# Designing a minibinder for a bacterial SCP2 domain-containing protein

The target is an SCP2 domain-containing protein from bacteria.

Target sequence: MKFTFLLFILYLKLKKASKKNPEFQEYIKKEKTKVLIKTADGKRGRMFIFDNGKFSSVPGGDQKEFDVALVWKDADTAFKVMASEDLNESMEASYDGRVVFEGDTLQALWFTGATTFITGKK

Starting binder sequence: QYNRLAAVLVVDEIKLIFLLDILKDEEEFEKLFKKFEEVGEEEVEEYVEEVEEEYEERRRRRR

Predicted starting complex, target first:
């Protein structure tokens, strides 16, 4: 299942940053946020946990204690959109309901900032 | 409307991460995926850490 593999890759990259990148360590130092990425049926997913400078992750889509959830219609849709070269596909997926955001918008935006340390945007 | 925009922003950042890896070396991505299916997360994680340590060591020695 490539969707589950992509979430594992994201975990590895965030874990590496939490151990090796001092700027990332400072960015997450005072944050307490749980981000869940899952399929709507809950069969696939992963939670990314930031707890006052500590990063951890728990596989599984059937988790209830999150601050932010990114919910995909299904795993094949999630992989197609996330691995697509089409820059407009995320917008289309959001507008037609293939991906839905639940939870705190400010914490979601905070999380996008965390991921920029992986892409080098900072 | 804001919920949709937040979803787009999160997805787009995640896409950039994966596209950089996939576009850089699709064959290596597929090999790692097959290993992930065969042996599980902990063993793949150890493998990736070993490869990255070797790469970092070689980069330091080039200079």
């Amino acid at each position: 299942m490539k969707f589950t593999f992509l979430l594992f890759i994201l975990y590895l990259k965030l874990k590496k940053a939490s151990k090796k990148n001092p700027e990332f360590q400072e960015y997450i130092k005072k944050e307490k946020t749980k981000v869940l990425i899952k399929t709507a049926d809950g069969k696939r997913g992963r939670m990314f946990i930031f707890d006052n400078g500590k990063f951890s992750s728990v596989p599984g889509g059937d988790q209830k204690e999150f601050d932010v959830a990114l919910v995909w219609k299904d795993a094949d849709t999630a992989f197609k959109v996330m691995a697509s070269e089409d820059l407009n596909e995320s917008m289309e997926a959001s507008y037609d309901g293939r991906v839905v955001f639940e939870g705190d918008t400010l914490q979601a935006l905070w999380f996008t900032g965390a991921t920029t340390f992986i892409t080098g945007k900072k | 409307q804001y919920n949709r925009l937040a979803a787009v922003l999160v997805v787009d950042e995640i896409k950039l991460i994966f596209l950089l890896d996939i576009l850089k070396d699709e064959e290596e991505f597929e090999k790692l995926f097959k290993k992930f299916e065969e042996v599980g997360e902990e063993e793949v994680e150890e493998y990736v850490e070993e490869v990255e340590e070797e790469y970092e060591e070689r980069r330091r020695r080039r200079r």

None of these binders has been made or tested; all structures and binding effects are predictions.

## Round 1: Val11→Ile, Leu16→Glu

The template, meaning the best binder so far, is initially the starting sequence. In its first helix, Val11 rests against target Leu70, Trp72 and Ser90, and Leu16 against target Thr119.

Predicted binding is essentially unchanged, so the template stays. Ile11 trades target Leu70 for Val99, while Glu16 adds a salt bridge to target Lys121. Either both replacements are tolerated or their effects cancel.

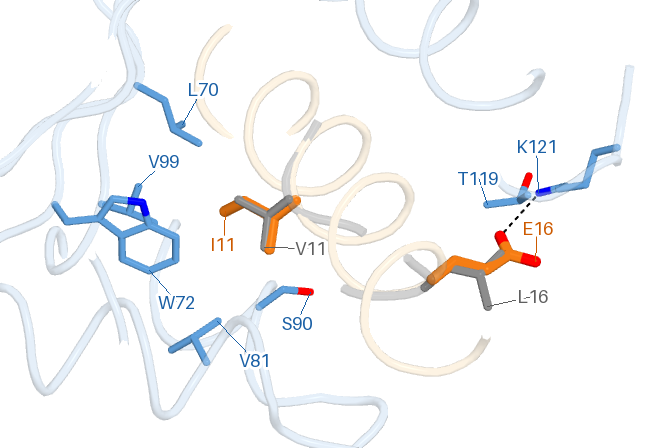
Val11→Ile and Leu16→Glu near target Leu70, Trp72, Val99, Thr119 and Lys121, with old side chains gray, new ones orange and target residues blue. Each close-up shows one of several predicted models, with close polar atoms joined by dashes; the description keeps to bonds found in a majority of the models.

## Round 2: Ala6→Leu, Leu16→Trp, Glu41→Asp

Binder Ala6 touches target Phe101, and Leu16 touches Thr119. From helix 3, Glu41 lies against target Phe8 and pairs with Arg46.

The variant scores below the template and is dropped. The model cannot place it reliably, so crowding by the larger side chains and the shorter reach of aspartate remain only possible causes.

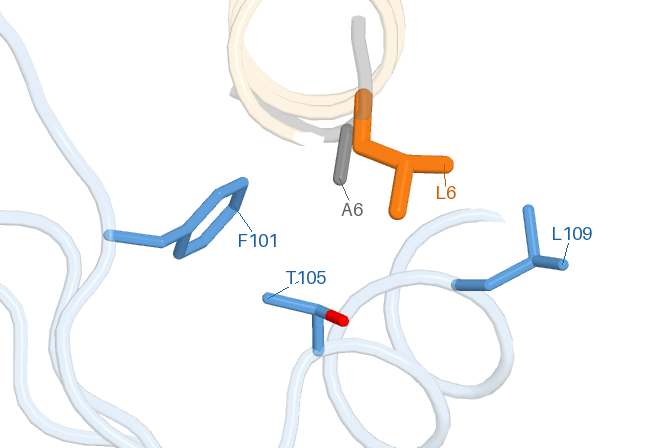
Ala6→Leu with target Phe101, Thr105 and Leu109.

## Round 3: Asn3→Val, Phe36→Leu

Binder Asn3 contacts target Phe101, while Phe36, in helix 2, covers target Thr4, Phe5 and Phe8.

Predicted binding is greatly reduced, and neither replacement is kept. No dependable complex emerges. Leucine may cover the target's aromatic rings poorly, but Val3 could also be responsible.

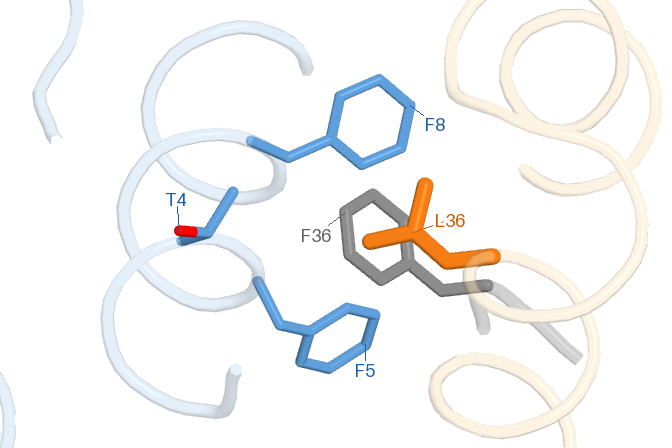
Phe36→Leu with target Thr4, Phe5 and Phe8.

## Round 4: Val11→Ile, Ile17→Arg

Binder Val11 meets target Leu70, Trp72 and Ser90. Further along helix 1, Ile17 nestles among target Lys13, Thr115, Ile118 and Thr119.

This pair comes out behind in the prediction and is set aside. Ile11 behaves as in round 1, whereas Arg17 retains only target Thr119. Arginine is the likelier culprit, since it gives up nonpolar packing and brings positive charge toward target Lys13.

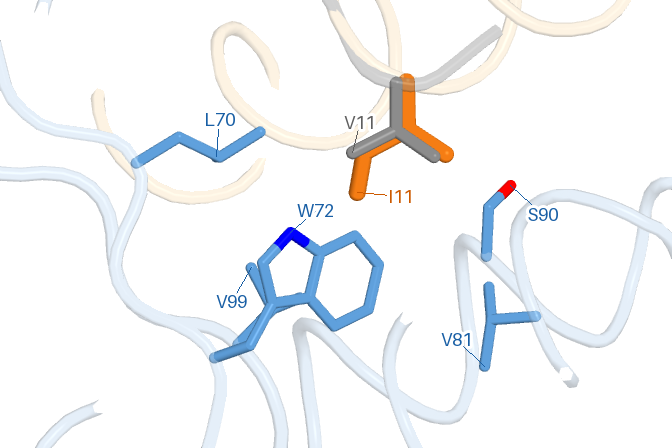
Val11→Ile with target Leu70, Trp72, Ser90 and Val99.

## Round 5: Arg4→Ser, Glu41→Tyr

Binder Arg4 makes a backbone hydrogen bond to target Ser94 and leans on Tyr95. Glu41 contacts target Phe8 and Arg46.

The predicted effect is strongly negative, and the template stands. The binder's position becomes uncertain. Tyrosine cannot form the salt bridge to target Arg46, which may matter, though Ser4 cannot be excluded.

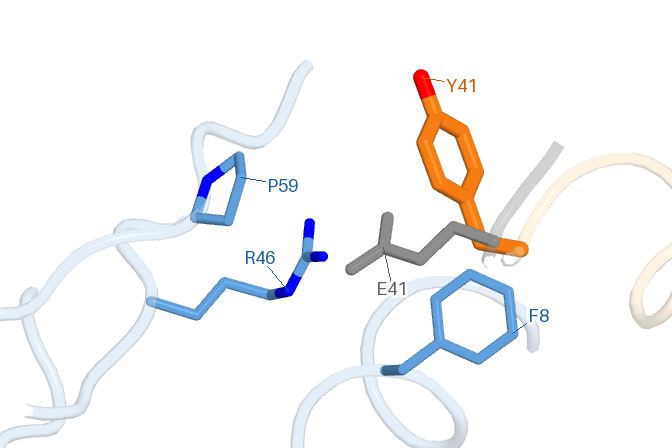
Glu41→Tyr with target Phe8, Arg46 and Pro59.

## Round 6: Tyr2→Leu, Phe18→Leu, Leu20→Gln

In binder helix 1, Tyr2 has no consistent partner, Phe18 sits against target Leu6, Ile9, Leu10 and Met82, and Leu20 grazes target Thr119.

The variant is predicted to bind better and becomes the template. Leu2 reaches target Thr105, Gln20 settles against Thr119, and Leu18 keeps Leu6 and Ile9. Binder Lys15 also gains a hydrogen bond to the backbone of target Ser84. A smaller residue at 18 may let the helix seat better, but no replacement can be credited alone.

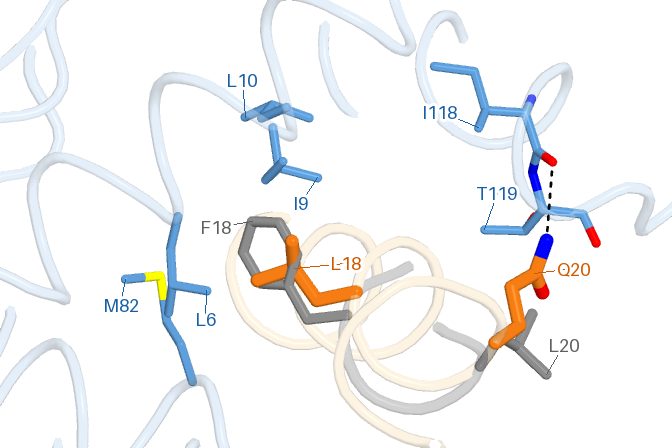
Phe18→Leu and Leu20→Gln with target Leu6, Ile9, Leu10, Met82 and Thr119.

## Round 7: Leu5→Gly, Asp21→Ser

Binder Leu5 makes no lasting target contact. Asp21, in the loop after helix 1, forms a salt bridge with target Lys13.

Predicted binding is greatly improved, and both replacements enter the template. Gly5 remains uninvolved, and Ser21 only brushes target Ile9 and Lys13. However, binder Leu23 now meets target Leu6, while Leu19 and Lys24 engage target Glu85. The loop may have rearranged in a way that outweighs the lost salt bridge.

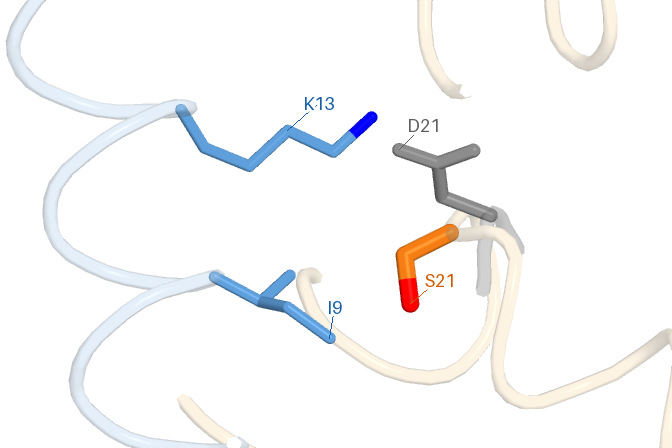
Asp21→Ser with target Ile9 and Lys13.

## Round 8: Ile17→Phe, Val48→Ile

Binder Ile17 now fits among target Leu10, Lys13, Thr115 and Ile118. Val48, in helix 3, touches target Phe8 and Leu12.

The design scores far below the template and is discarded. Phe17 loses target Leu10 and Thr115 while picking up Ile9, and Ile48 loses Phe8. Hydrogen bonds from binder Glu13 to target Thr115 and from Gln20 to Thr119 also vanish. Extra bulk at either position may disturb the fit.

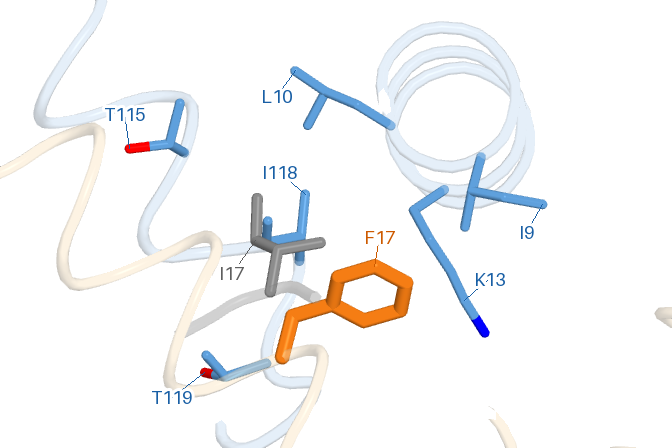
Ile17→Phe with target Ile9, Leu10, Lys13, Thr115 and Ile118.

## Round 9: Phe33→Ala, Glu41→Leu, Glu56→Arg

Binder Phe33, in helix 2, covers target Met1, Lys2 and Phe5. In helix 3, Glu41 pairs with target Arg46, and Glu56 with Lys13 and Lys16.

The binder is predicted to bind much worse, so nothing carries forward. Its placement is unreliable. Removing an aromatic ring, neutralizing one acid and reversing another's charge could each contribute.

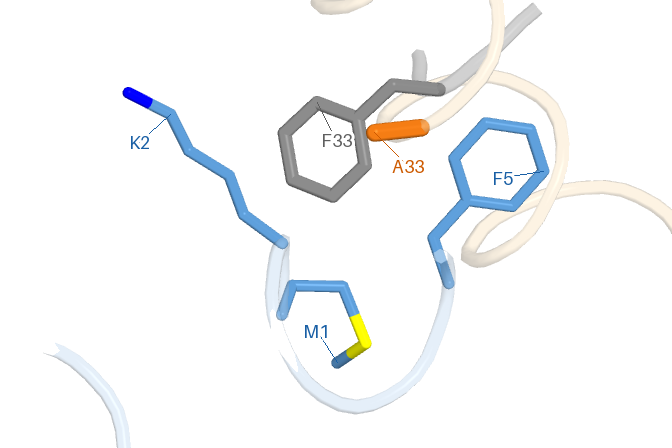
Phe33→Ala with target Met1, Lys2 and Phe5.

## Round 10: Val8→Ser, Phe36→Arg

Binder Val8, in helix 1, touches target Ser90, and Phe36 spans target Thr4, Phe5 and Phe8.

The pair falls far behind in the prediction, leaving the template intact. Ser8 contacts target Met91 instead. Arg36 keeps only target Phe5 and approaches Arg46, so lost packing and charge repulsion are plausible causes, although Ser8 may share the cost.

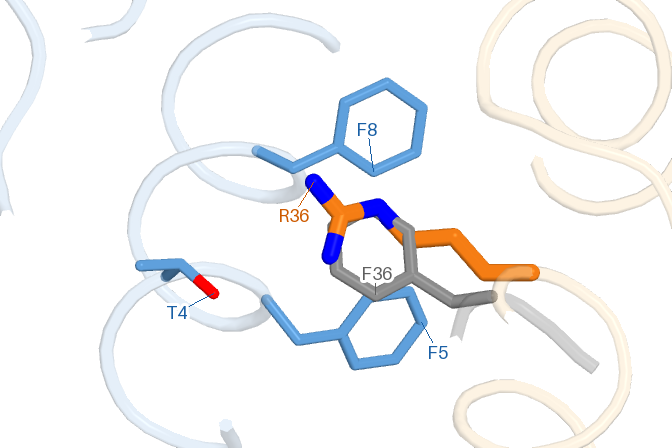
Phe36→Arg with target Thr4, Phe5 and Phe8.

## Round 11: Gln1→Asn, Leu32→Ala

Binder Gln1 has no regular target partner, while Leu32, in helix 2, rests on target Phe5.

The predicted effect is positive, and this becomes the template. Asn1 stays free, and Ala32 still touches target Phe5. Binder Glu37 gains a hydrogen bond to the backbone of target Met1, Gln20 a backbone hydrogen bond to Lys13, and Val44 regains Phe8. Alanine, small and helix-favoring, may allow a closer approach, though its effect is not isolated.

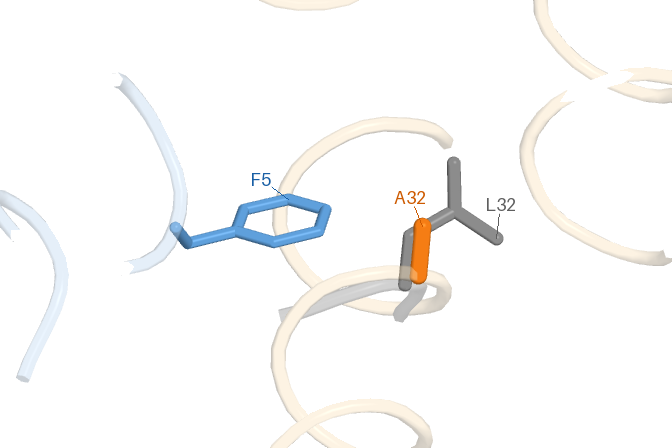
Leu32→Ala with target Phe5.

## Round 12: Ala7→Leu, Lys15→Arg, Phe36→Met

Binder Ala7 skims target Leu70, Ser94 and Phe101. Binder Lys15 touches target Met82 and hydrogen-bonds to the backbone of Ser84 and Asp86. Phe36 covers target Thr4, Phe5 and Phe8.

Predicted binding drops sharply, and the variant is rejected. Leu7 packs against target Ser94, Val99, Val100 and Phe101, but Arg15 loses the Asp86 bond and Met36 retains only Phe5. These losses may outweigh the added packing, or Leu7 may itself displace the helix.

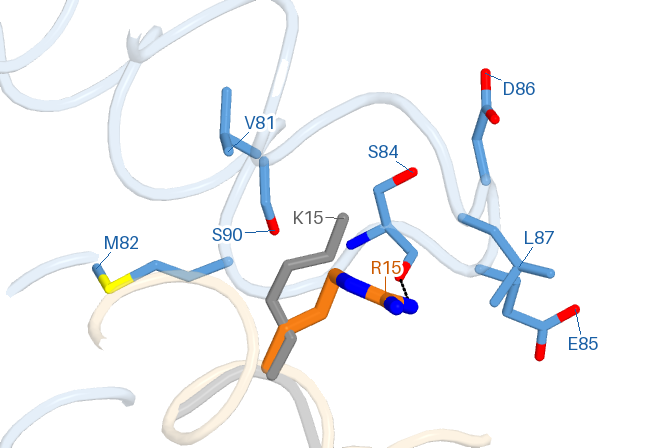
Lys15→Arg with target Met82, Ser84, Asp86 and Leu87.

## Round 13: Leu19→Tyr, Glu52→Leu

Binder Leu19, late in helix 1, touches target Glu85. Glu52, in helix 3, pairs with target Lys13.

This variant scores below the template and is not retained. Tyr19 still meets target Glu85, while Leu52 exchanges the salt bridge for packing on Ile9 and Leu12. Binder Glu13 loses its hydrogen bond to target Thr115. An acid may suit this lysine-rich surface better, but tyrosine could also be costly.

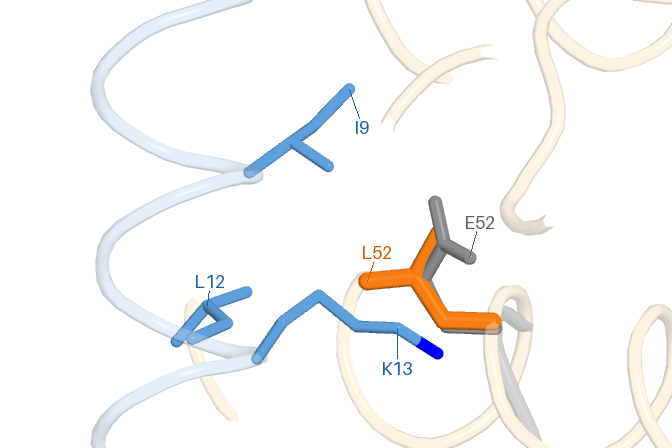
Glu52→Leu with target Ile9, Leu12 and Lys13.

## Round 14: Leu19→Tyr, Ile22→Val

Binder Leu19 lies against target Glu85, and Ile22, in the following loop, only grazes target Ile9.

The design is predicted to bind far worse, so the template remains. Neither new residue holds a target contact, and binder Val11 and Ile17 lose target Leu70 and Leu10, respectively. The small local losses hardly explain the drop, and helix 1 may have shifted.

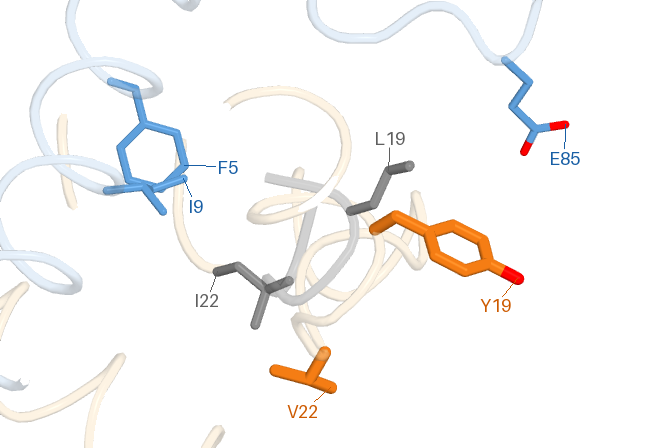
Leu19→Tyr and Ile22→Val with target Phe5, Ile9 and Glu85.

## Round 15: Glu41→Gln, Glu45→Pro, Glu56→Asp

These acids line binder helix 3. Glu41 pairs with target Arg46, Glu45 with Lys15, and Glu56 with Lys13 and Lys16. Glu45 also hydrogen-bonds to target Tyr11.

The predicted effect is heavily negative, and none is adopted. Gln41 and Pro45 keep some packing but lose these polar links, while Asp56 reaches only target Lys16. Weaker charge pairing is a likely cause, and proline may also distort the helix.

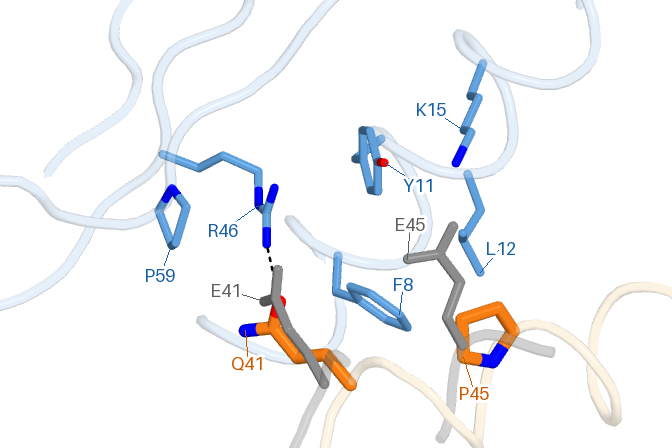
Glu45→Pro and Glu41→Gln with target Phe8, Tyr11, Lys15 and Arg46.

## Round 16: Arg4→Pro, Leu19→Tyr

Binder Arg4 makes a backbone hydrogen bond to target Ser94, and Leu19 touches target Glu85.

The variant scores well below the template and is dropped. Pro4 packs on target Ser94 and Tyr95, the backbone bond passes to binder Val8, and Tyr19 keeps Glu85. Binder Asn3 and Val10 lose target Phe101 and Phe111, respectively, suggesting a displaced helix. Every Tyr19 variant fares worse in the prediction, but none isolates it.

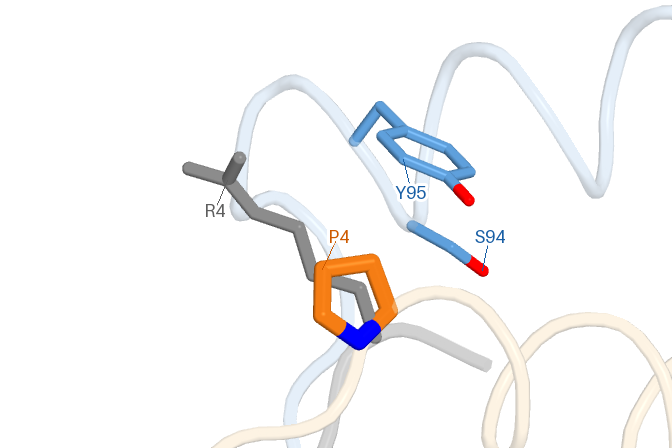
Arg4→Pro with target Ser94 and Tyr95.

## The final design and what the target favors

The best design is the round 11 template, predicted to bind far better than the start and with a confidently modelled interface. It carries Gln1→Asn, Tyr2→Leu, Leu5→Gly, Phe18→Leu, Leu20→Gln, Asp21→Ser and Leu32→Ala.

Final binder sequence: NLNRGAAVLVVDEIKLILLQSILKDEEEFEKAFKKFEEVGEEEVEEYVEEVEEEYEERRRRRR

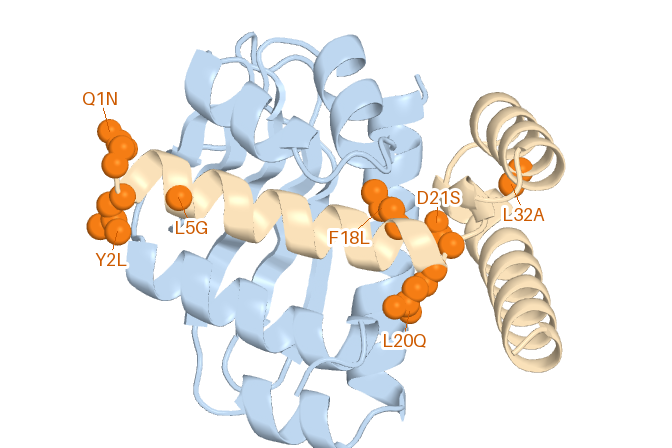
The final complex, with the target pale blue, the binder pale orange and side chains that differ from the start as orange spheres.

Because replacements always come in groups, preferences at single positions are inferences. In binder helix 1, the predictions favor moderate aliphatic side chains: valine or perhaps isoleucine at 11 against target Trp72, isoleucine at 17 between Leu10 and Ile118, and leucine at 18 and 19. Binder Glu13, Lys15 and Gln20 supply hydrogen bonds. Small residues at 21 and 32 accompany predicted gains.

In helix 2, the predictions favor phenylalanine at 33 and 36, over the patch around target Phe5. In helix 3, they favor glutamates at 41, 45, 52 and 56, facing target Arg46, Lys13, Lys15 and Lys16.

They argue against removing those rings, against shortening, neutralizing or reversing those acids, and against arginine or phenylalanine at 17, tyrosine at 19 and proline at 4 or 45.